# Fitting a helical minibinder to UDP-glucose 4-epimerase

How do you grip a surface that mixes aromatic rings, positive charges and loops with exposed backbone? The rings need nonpolar company, while any polar group we cover needs a partner to replace its water. That is the problem posed by this site on our target, UDP-glucose 4-epimerase.

Here is the target sequence: MSTELTARVLVTPAAEATIDLLRDEHGPLMFHQSGGCCDGSSPMCFAKGEFRVGSNDVWLGRIYGCDFFMSASQFAYWKHTQLTVDVVKGRGASFSLEIPLGVRFLIRSRLFTKEEEENMAPVYDGEEYPQATEA

And here is our starting minibinder, 76 residues long: SDEDEEELIEFARQEYRIMVYYAEEVKGSEEAREIYRDLINFFRNHVRQLAENYGLEEEFEELAKRYISEFRELIQ

Predicted complex (target, then binder):
């Protein structure tokens, strides 16, 4: 049985390439989008476990092996959008790992269609979300 | 570059569409005026950071002024 849910977070090939470089240097990675006035549409990339996910965060999905979290207050404004993690030339947000590479992760967004809204992937608590299956 | 400015314009357009969507969701609620102010701030912050990244701060101010003016007419 297969029901393909519409993902809430996607990633571009350019961002995947950047993730590969960062993963080679830092190990497993994660993303967190706080969405505060200073961060805007730029998620921060951390080594997995270096950002403490709390009860005020939600898990939106896993992109290219990286868990993607967002603050719940920000999610209230983004819940009807599909987010795509992309990368552009520039300087990453705050302490984000991509900064030395001369690039910046960013979130591109679009509204889900009505059809997609009927079949969206569920949102999970940042402290209790699906783990990757061990081999 | 011309590609950076085109990207900023398209980014702002998508952000504005989302802003309008949320404005319609809260239309008529007791919280609407406060939420409209929040939506304007989110729009500015999201688009400004990309503009600053590209060195297009003047282009941002023009885009933001136009979209925010349009938004205020919409929510009257």
């Amino acid at each position: 049985m297969s029901t393909e849910l519409t993902a809430r977070v996607l990633v571009t090939p350019a961002a995947e390439a950047t993730i590969d470089l960062l993963r080679d240097e830092h190990g497993p990675l994660m993303f967190h989008q706080s969405g505060g006035c200073c961060d805007g549409s730029s998620p921060m990339c951390f080594a997995k476990g270096e950002f403490r996910v709390g009860s005020n965060d939600v898990w939106l999905g896993r992109i290219y092996g990286c868990d993607f979290f967002m603050s719940a207050s920000q999610f209230a404004y983004w819940k009807h959008t599909q987010l795509t993690v992309d990368v552009v030339k520039g300087r990453g947000a705050s302490f984000s790992l991509e900064i030395p590479l001369g690039v910046r992760f960013l979130i591109r967004s679009r509204l889900f269609t009505k059809e997609e809204e009927e079949n969206m992937a569920p949102v999970y608590d940042g402290e209790e979300y699906p783990q990757a299956t061990e081999a | 570059s011309d590609e950076d400015e085109e990207e900023l314009i398209e980014f702002a357009r998508q952000e504005y569409r989302i802003m309008v969507y949320y404005a319609e969701e809260v239309k008529g609620s007791e919280e609407a005026r406060e939420i409209y102010r929040d939506l304007i701030n989110f729009f500015r912050n999201h688009v400004r950071q990309l503009a600053e990244n590209y060195g297009l701060e003047e282009e941002f101010e023009e885009l933001a002024k136009r979209y925010i003016s349009e938004f205020r007419e919409l929510i009257q």

Every structure and effect we discuss comes from computational assessment of the interface, with nothing measured at the bench. Each mutant is made from the current lead and compared with it, beginning with the starting design. Mutations are always in the binder.

## Y54D

Let's begin on helix 2, where Y54 grazes the target's V88 and K89. We replace it with aspartate.

The mutant is predicted to bind worse, and it has no reliable placement on the target. When that happens, we cannot read off new contacts. Perhaps a short, charged side chain is a poor neighbor for the target's valine.

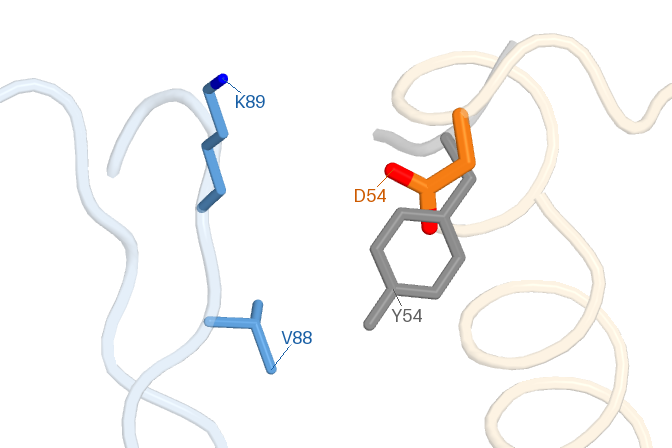
Y54D is overlaid on the earlier pose near target V88 and K89, with the old side chain gray, the new one orange and target residues blue. Dashes in these pictures mark polar contacts in a single prediction; the text goes by what most predictions agree on, which may be fewer bonds.

## Q14R and N45D

On helix 1, Q14 lightly touches target S109, and on helix 2, N45 rests against target C37. They become arginine and aspartate, respectively.

The calculation disfavors the pair and leaves the binding geometry uncertain. Each mutation brings a charge that may be costly to shield from water, but we cannot say which is responsible.

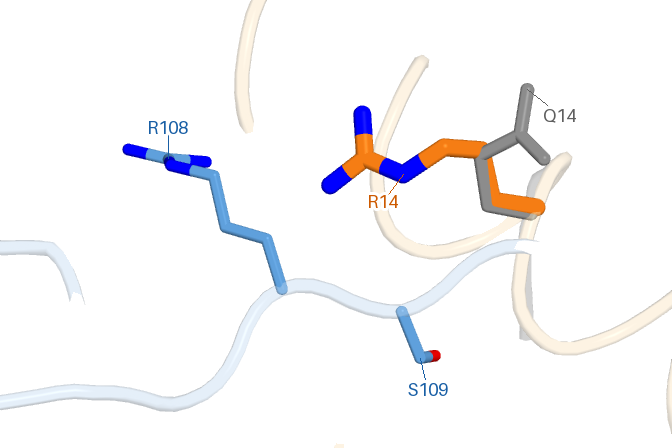
Q14R is laid onto the earlier pose beside target R108 and S109.

## E7H

E7, on helix 1, forms a salt bridge with target R108. Suppose we put histidine there.

This is predicted to weaken binding, and no dependable complex emerges. Histidine is mostly uncharged at neutral pH, so the likely cost is the loss of a negative partner for the arginine.

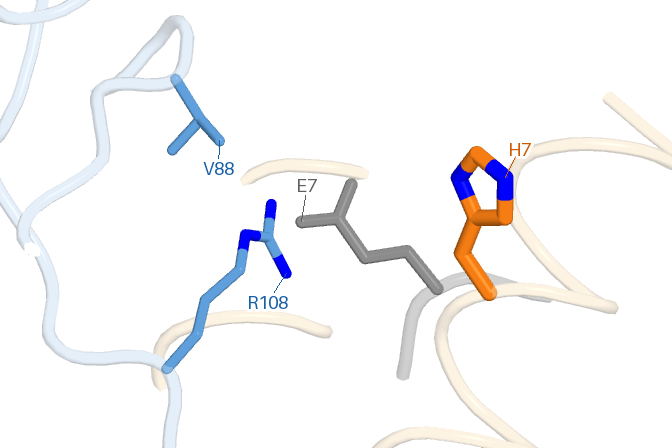
E7H is shown with target V88 and R108.

## E15D and Y21R

Further along helix 1, E15 hydrogen-bonds to target S109, and Y21 lies against target H80 and L111. We shorten the glutamate to aspartate and exchange the tyrosine for arginine.

Predicted binding is about the same, so we keep the current lead. Both new residues retain their predecessors' partners. Nearby, binder Y22 loses its hydrogen bonds to the target backbone but settles against target K79, and binder E25 gains a salt bridge to that lysine. These gains and losses may roughly cancel.

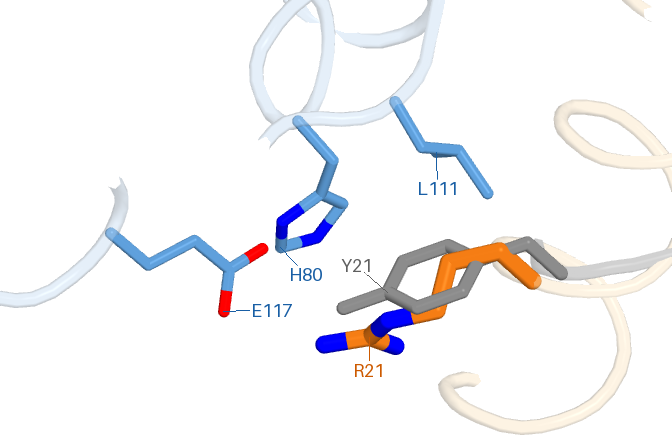
Y21R appears with target H80, L111 and E117.

## F42W and H46L

Now look at helix 2, where F42 contacts target Y77 and H46 sits against target G40, S41 and W78. This mutant has tryptophan at 42 and leucine at 46.

It is expected to be a weaker binder, and its position on the target is unresolved. The larger ring may crowd its neighbors, or leucine may leave polar groups unpartnered.

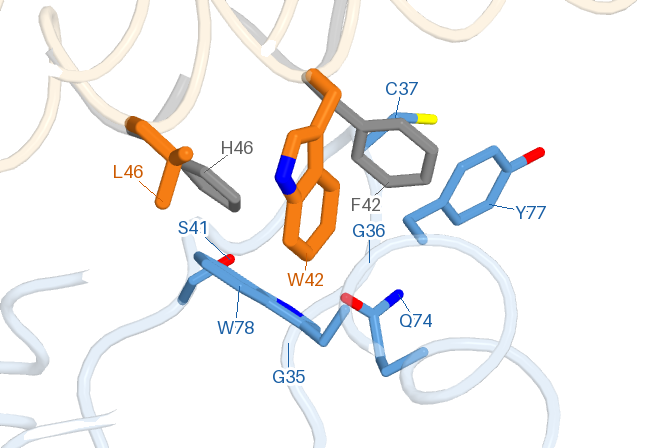
F42W and H46L are shown among target residues including C37, S41, Q74, Y77 and W78.

## I18L

I18, on helix 1, nestles among the target's W78, T81, S109 and L111. Changing it to leucine keeps the same atoms and moves the branch point.

The calculation disfavors this mutation and offers no trustworthy arrangement of the pair. My reading is that shape matters here, beyond hydrophobicity alone.

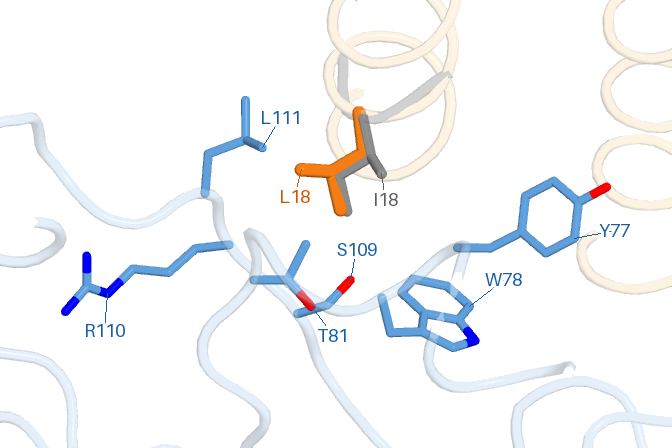
I18L is superimposed on the earlier pose amid target residues including W78, T81, S109 and L111.

## E7D and Y54D

Here aspartate replaces both E7, the partner of target R108, and Y54, which brushes target V88 and K89.

Together they are predicted to weaken binding, with no clear docking geometry. Remember that Y54D is disfavored by itself, so this tells us little about E7D.

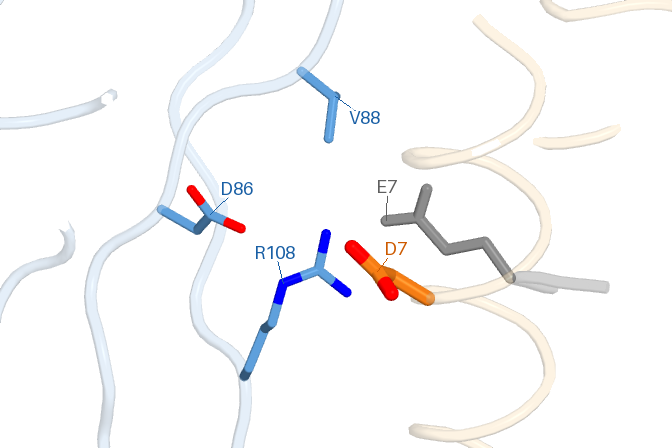
E7D is placed on the earlier pose with target D86, V88 and R108.

## R17M

R17, on helix 1, makes only glancing contact with target L111. Methionine keeps a long, flexible chain there and removes the charge.

We get a mutant that is predicted to bind worse and cannot be placed with confidence. The arginine's slight contact does not explain this.

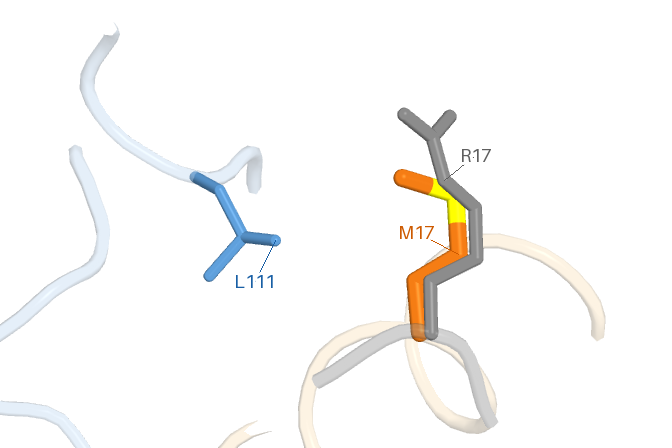
R17M is shown beside target L111.

## F11S and E25Y

Also on helix 1, F11 skims target S41, L106, I107 and R108, while E25 just reaches target H80. The first becomes serine and the second tyrosine.

This combination is disfavored by the calculation, and its contacts remain undefined. The phenylalanine's light touches might add up to useful coverage, though the new tyrosine could equally be at fault.

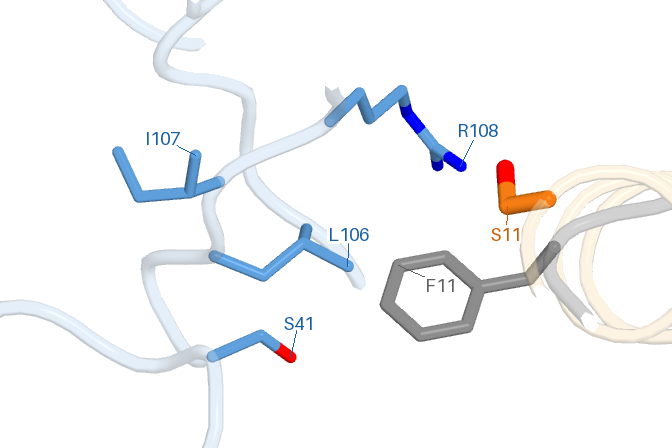
F11S is overlaid on the earlier pose near target S41, L106, I107 and R108.

## Q14F and D38N

We return to Q14, at the fringe of target S109, and make it phenylalanine. Meanwhile D38 on helix 2, which hydrogen-bonds to target Y77, becomes asparagine.

The result is expected to be a weaker binder, without a settled binding mode. An amide may accept the tyrosine's hydrogen bond less well than a carboxylate, or the new ring may fit poorly.

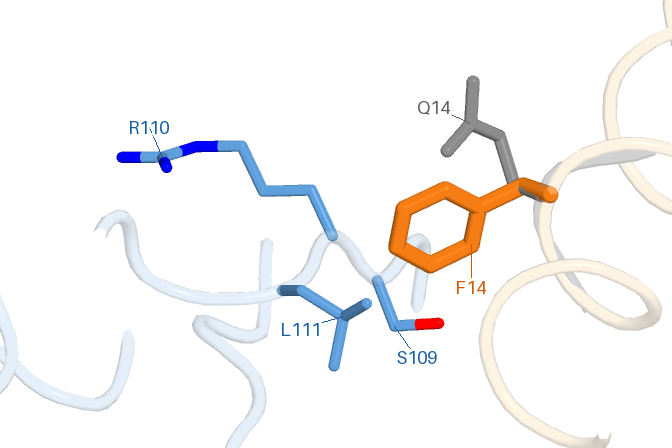
Q14F is laid onto the earlier pose with target S109, R110 and L111.

## E25Q

What about changing E25 alone? It has that faint contact with target H80, and glutamine preserves its length without its charge.

The calculation sees essentially no difference, and the current lead stays. Q25 finds no consistent partner, while binder I18 and Y22 lose their contacts with target W78. A negative charge at 25 appears dispensable.

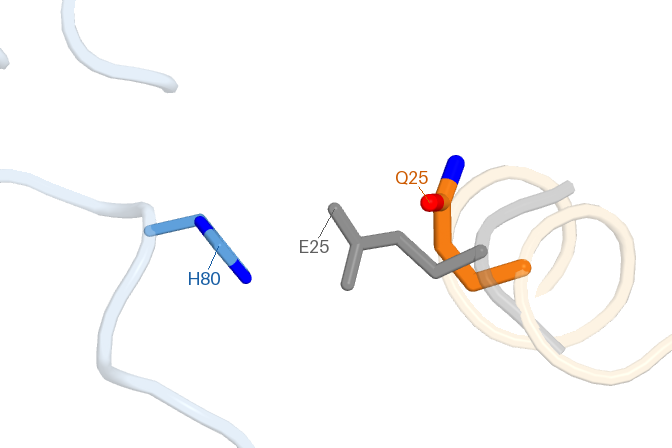
E25Q is shown next to target H80.

## E7Y and H46Q

This time tyrosine replaces E7, which pairs with target R108, and glutamine replaces H46, which leans on target G40, S41 and W78.

The mutant is predicted to bind worse, and its modelled interface is too uncertain to read. Losing the salt bridge would fit what we see with E7H, but the glutamine's share is unknown.

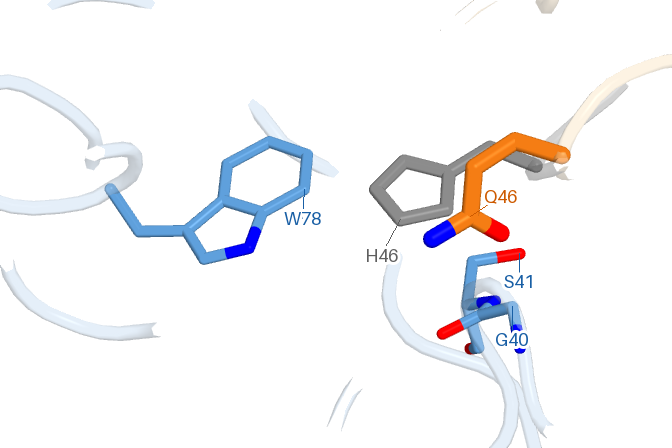
H46Q is superimposed on the earlier pose near target G40, S41 and W78.

## E25D

Back at the edge of target H80, we turn E25 into aspartate, keeping the charge and removing one methylene.

That is predicted to weaken binding, and the binder finds no convincing position. Since glutamine is tolerated, length may matter more than charge, or aspartate's lower helix propensity may be the cost. So faint a contact cannot settle it.

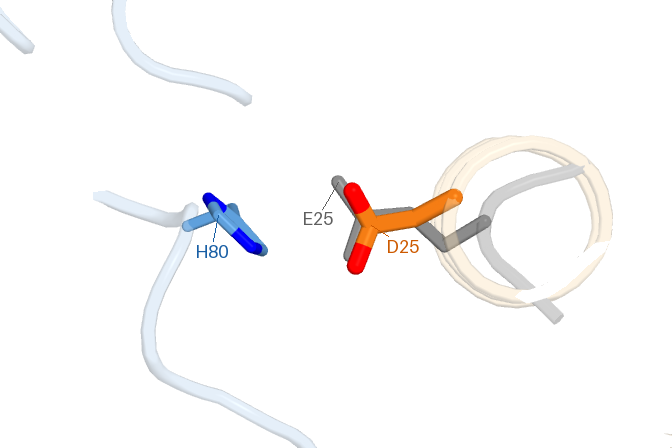
E25D appears alongside target H80.

## H46R

Consider H46 by itself, lying on helix 2 against target G40, S41 and W78. We substitute arginine, which is longer and positively charged.

This mutant is expected to be a far stronger binder, and it becomes the current lead. R46 stays against target S41 and W78 and adds hydrogen bonds to target S109 and the backbone of I107. Elsewhere, binder Y22, E25 and Q49 gain packing against target K79, H80 and G40, respectively, while binder I18 loses touch with target W78.

With a single mutation, we can assign the credit. The likely reason is that arginine's long stem preserves packing while its guanidinium group reaches acceptors that histidine cannot.

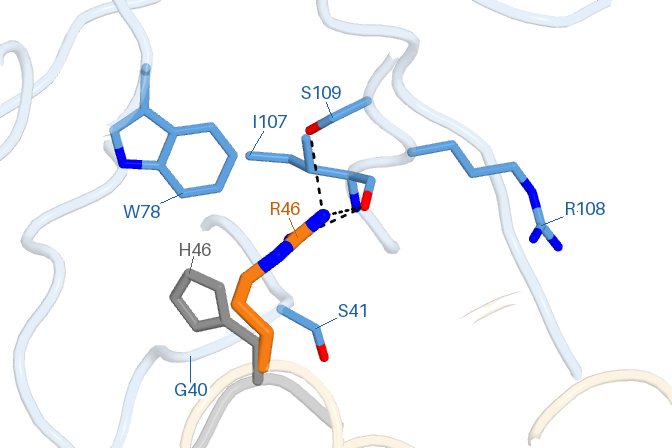
H46R is shown with target G40, S41, W78, I107, R108 and S109.

## I18T and Q49I

With R46 in place, I18 contacts target T81, S109 and L111. Q49, on helix 2, lies against target D39 and G40 and hydrogen-bonds to target R104 and the backbone of C37, C38 and G40. We put threonine at 18 and isoleucine at 49.

The calculation strongly disfavors this mutant and yields no credible complex. Isoleucine's side chain cannot make glutamine's hydrogen bonds, and threonine brings a hydroxyl to a site of nonpolar packing. Either or both could account for the drop.

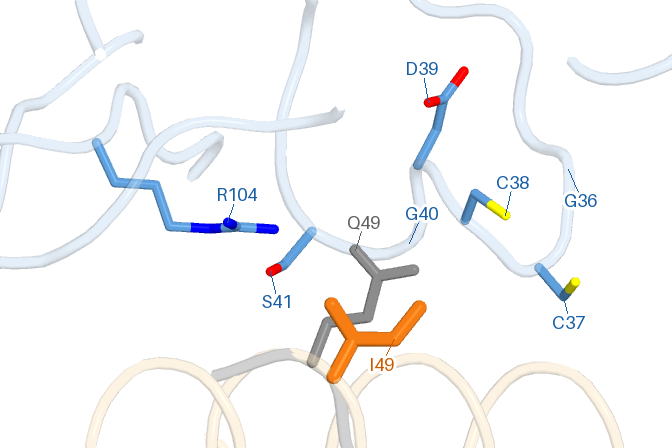
Q49I is overlaid on the earlier pose beside target G36 through S41 and R104.

## E7D and Y22V

Here we shorten E7, the partner of target R108, to aspartate. We also put valine in place of Y22 on helix 1, which rests against target Y77, K79 and H80 and hydrogen-bonds to their backbone.

The pair is predicted to strengthen binding, so both mutations join H46R in the current lead. D7 keeps the salt bridge, and V22 only grazes target Y77. Binder F11, I18 and I35 gain packing against target R108, W78 and Y77, respectively, although binder Q49 loses its packing with target D39 and G40, and binder L50 with target L106.

Removing the bulky tyrosine may let the helices settle differently against the aromatic patch. Neither mutation is tested alone, however, so the credit stays with the pair.

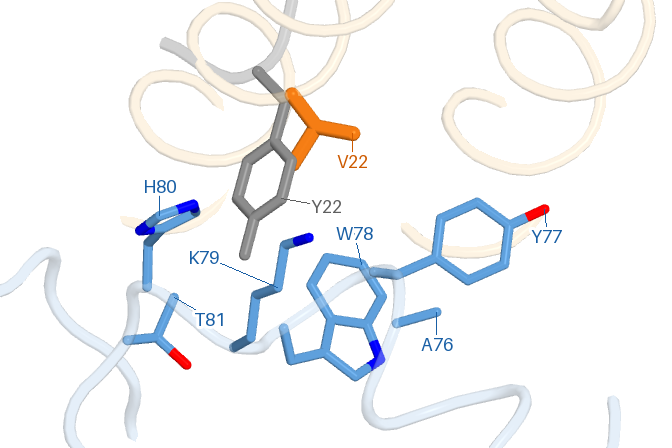
Y22V is shown with target A76 through T81.

## D7P and D38Y

Now D7, bridged to target R108, becomes proline. D38, which lies against target Y77 and hydrogen-bonds to it, becomes tyrosine.

This mutant is predicted to bind far worse, with no reliable geometry to inspect. Proline removes the charge and may distort helix 1, while tyrosine may be too large for the aspartate's place.

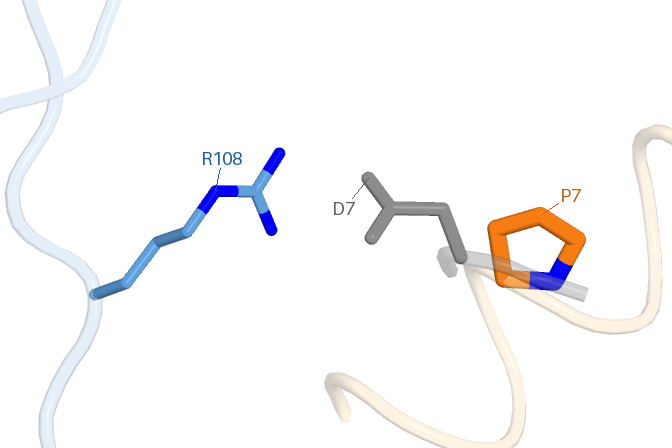
D7P is laid onto the earlier pose near target R108.

## E7D, Y22V and H46R together

Our best design carries these three mutations and is predicted to bind far better than the start.

Here is its sequence: SDEDEEDLIEFARQEYRIMVYVAEEVKGSEEAREIYRDLINFFRNRVRQLAENYGLEEEFEELAKRYISEFRELIQ

Its interface is modelled with confidence. Binder R46 still lies against target S41 and W78, but its hydrogen bonds to target I107 and S109 are not evident in this model, so treat that part of our explanation cautiously.

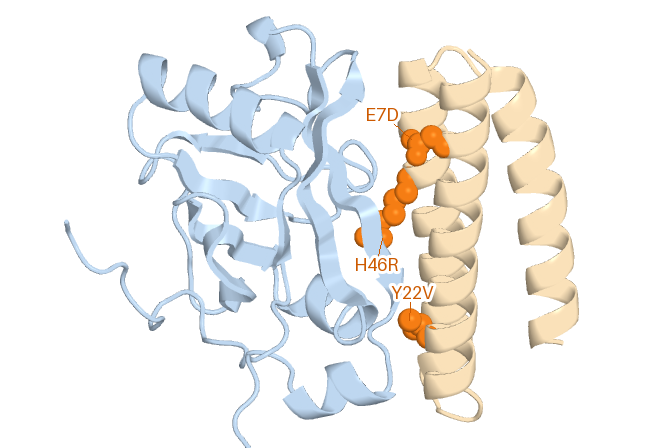
The whole final complex has the target in pale blue, the binder in pale orange, and the E7D, Y22V and H46R side chains as orange spheres.

So what does this target want? On helix 2, the predictions most clearly favor arginine at 46. Around it, they favor a design whose nonpolar I35, L39 and F42 cover target Y77 and W78, with D38 hydrogen-bonding to that tyrosine. Further along, binder Q49 meets target R104, binder N53 bonds to the backbone of target K89, and binder L50 and Y54 cover target V88.

On helix 1, they favor an acid at 7 facing target R108, with binder F11 alongside, and isoleucine at 18 between target W78 and L111. Position 21, against target H80 and L111, appears to accept tyrosine or arginine. A small valine at 22 is favored, at least together with aspartate at 7.

The predictions argue against losing the acid at 7, and against methionine at 17, leucine at 18 and aspartate at 25 or 54. The warnings at 11, 38, 42 and 49 are less certain, because they come only from paired mutations.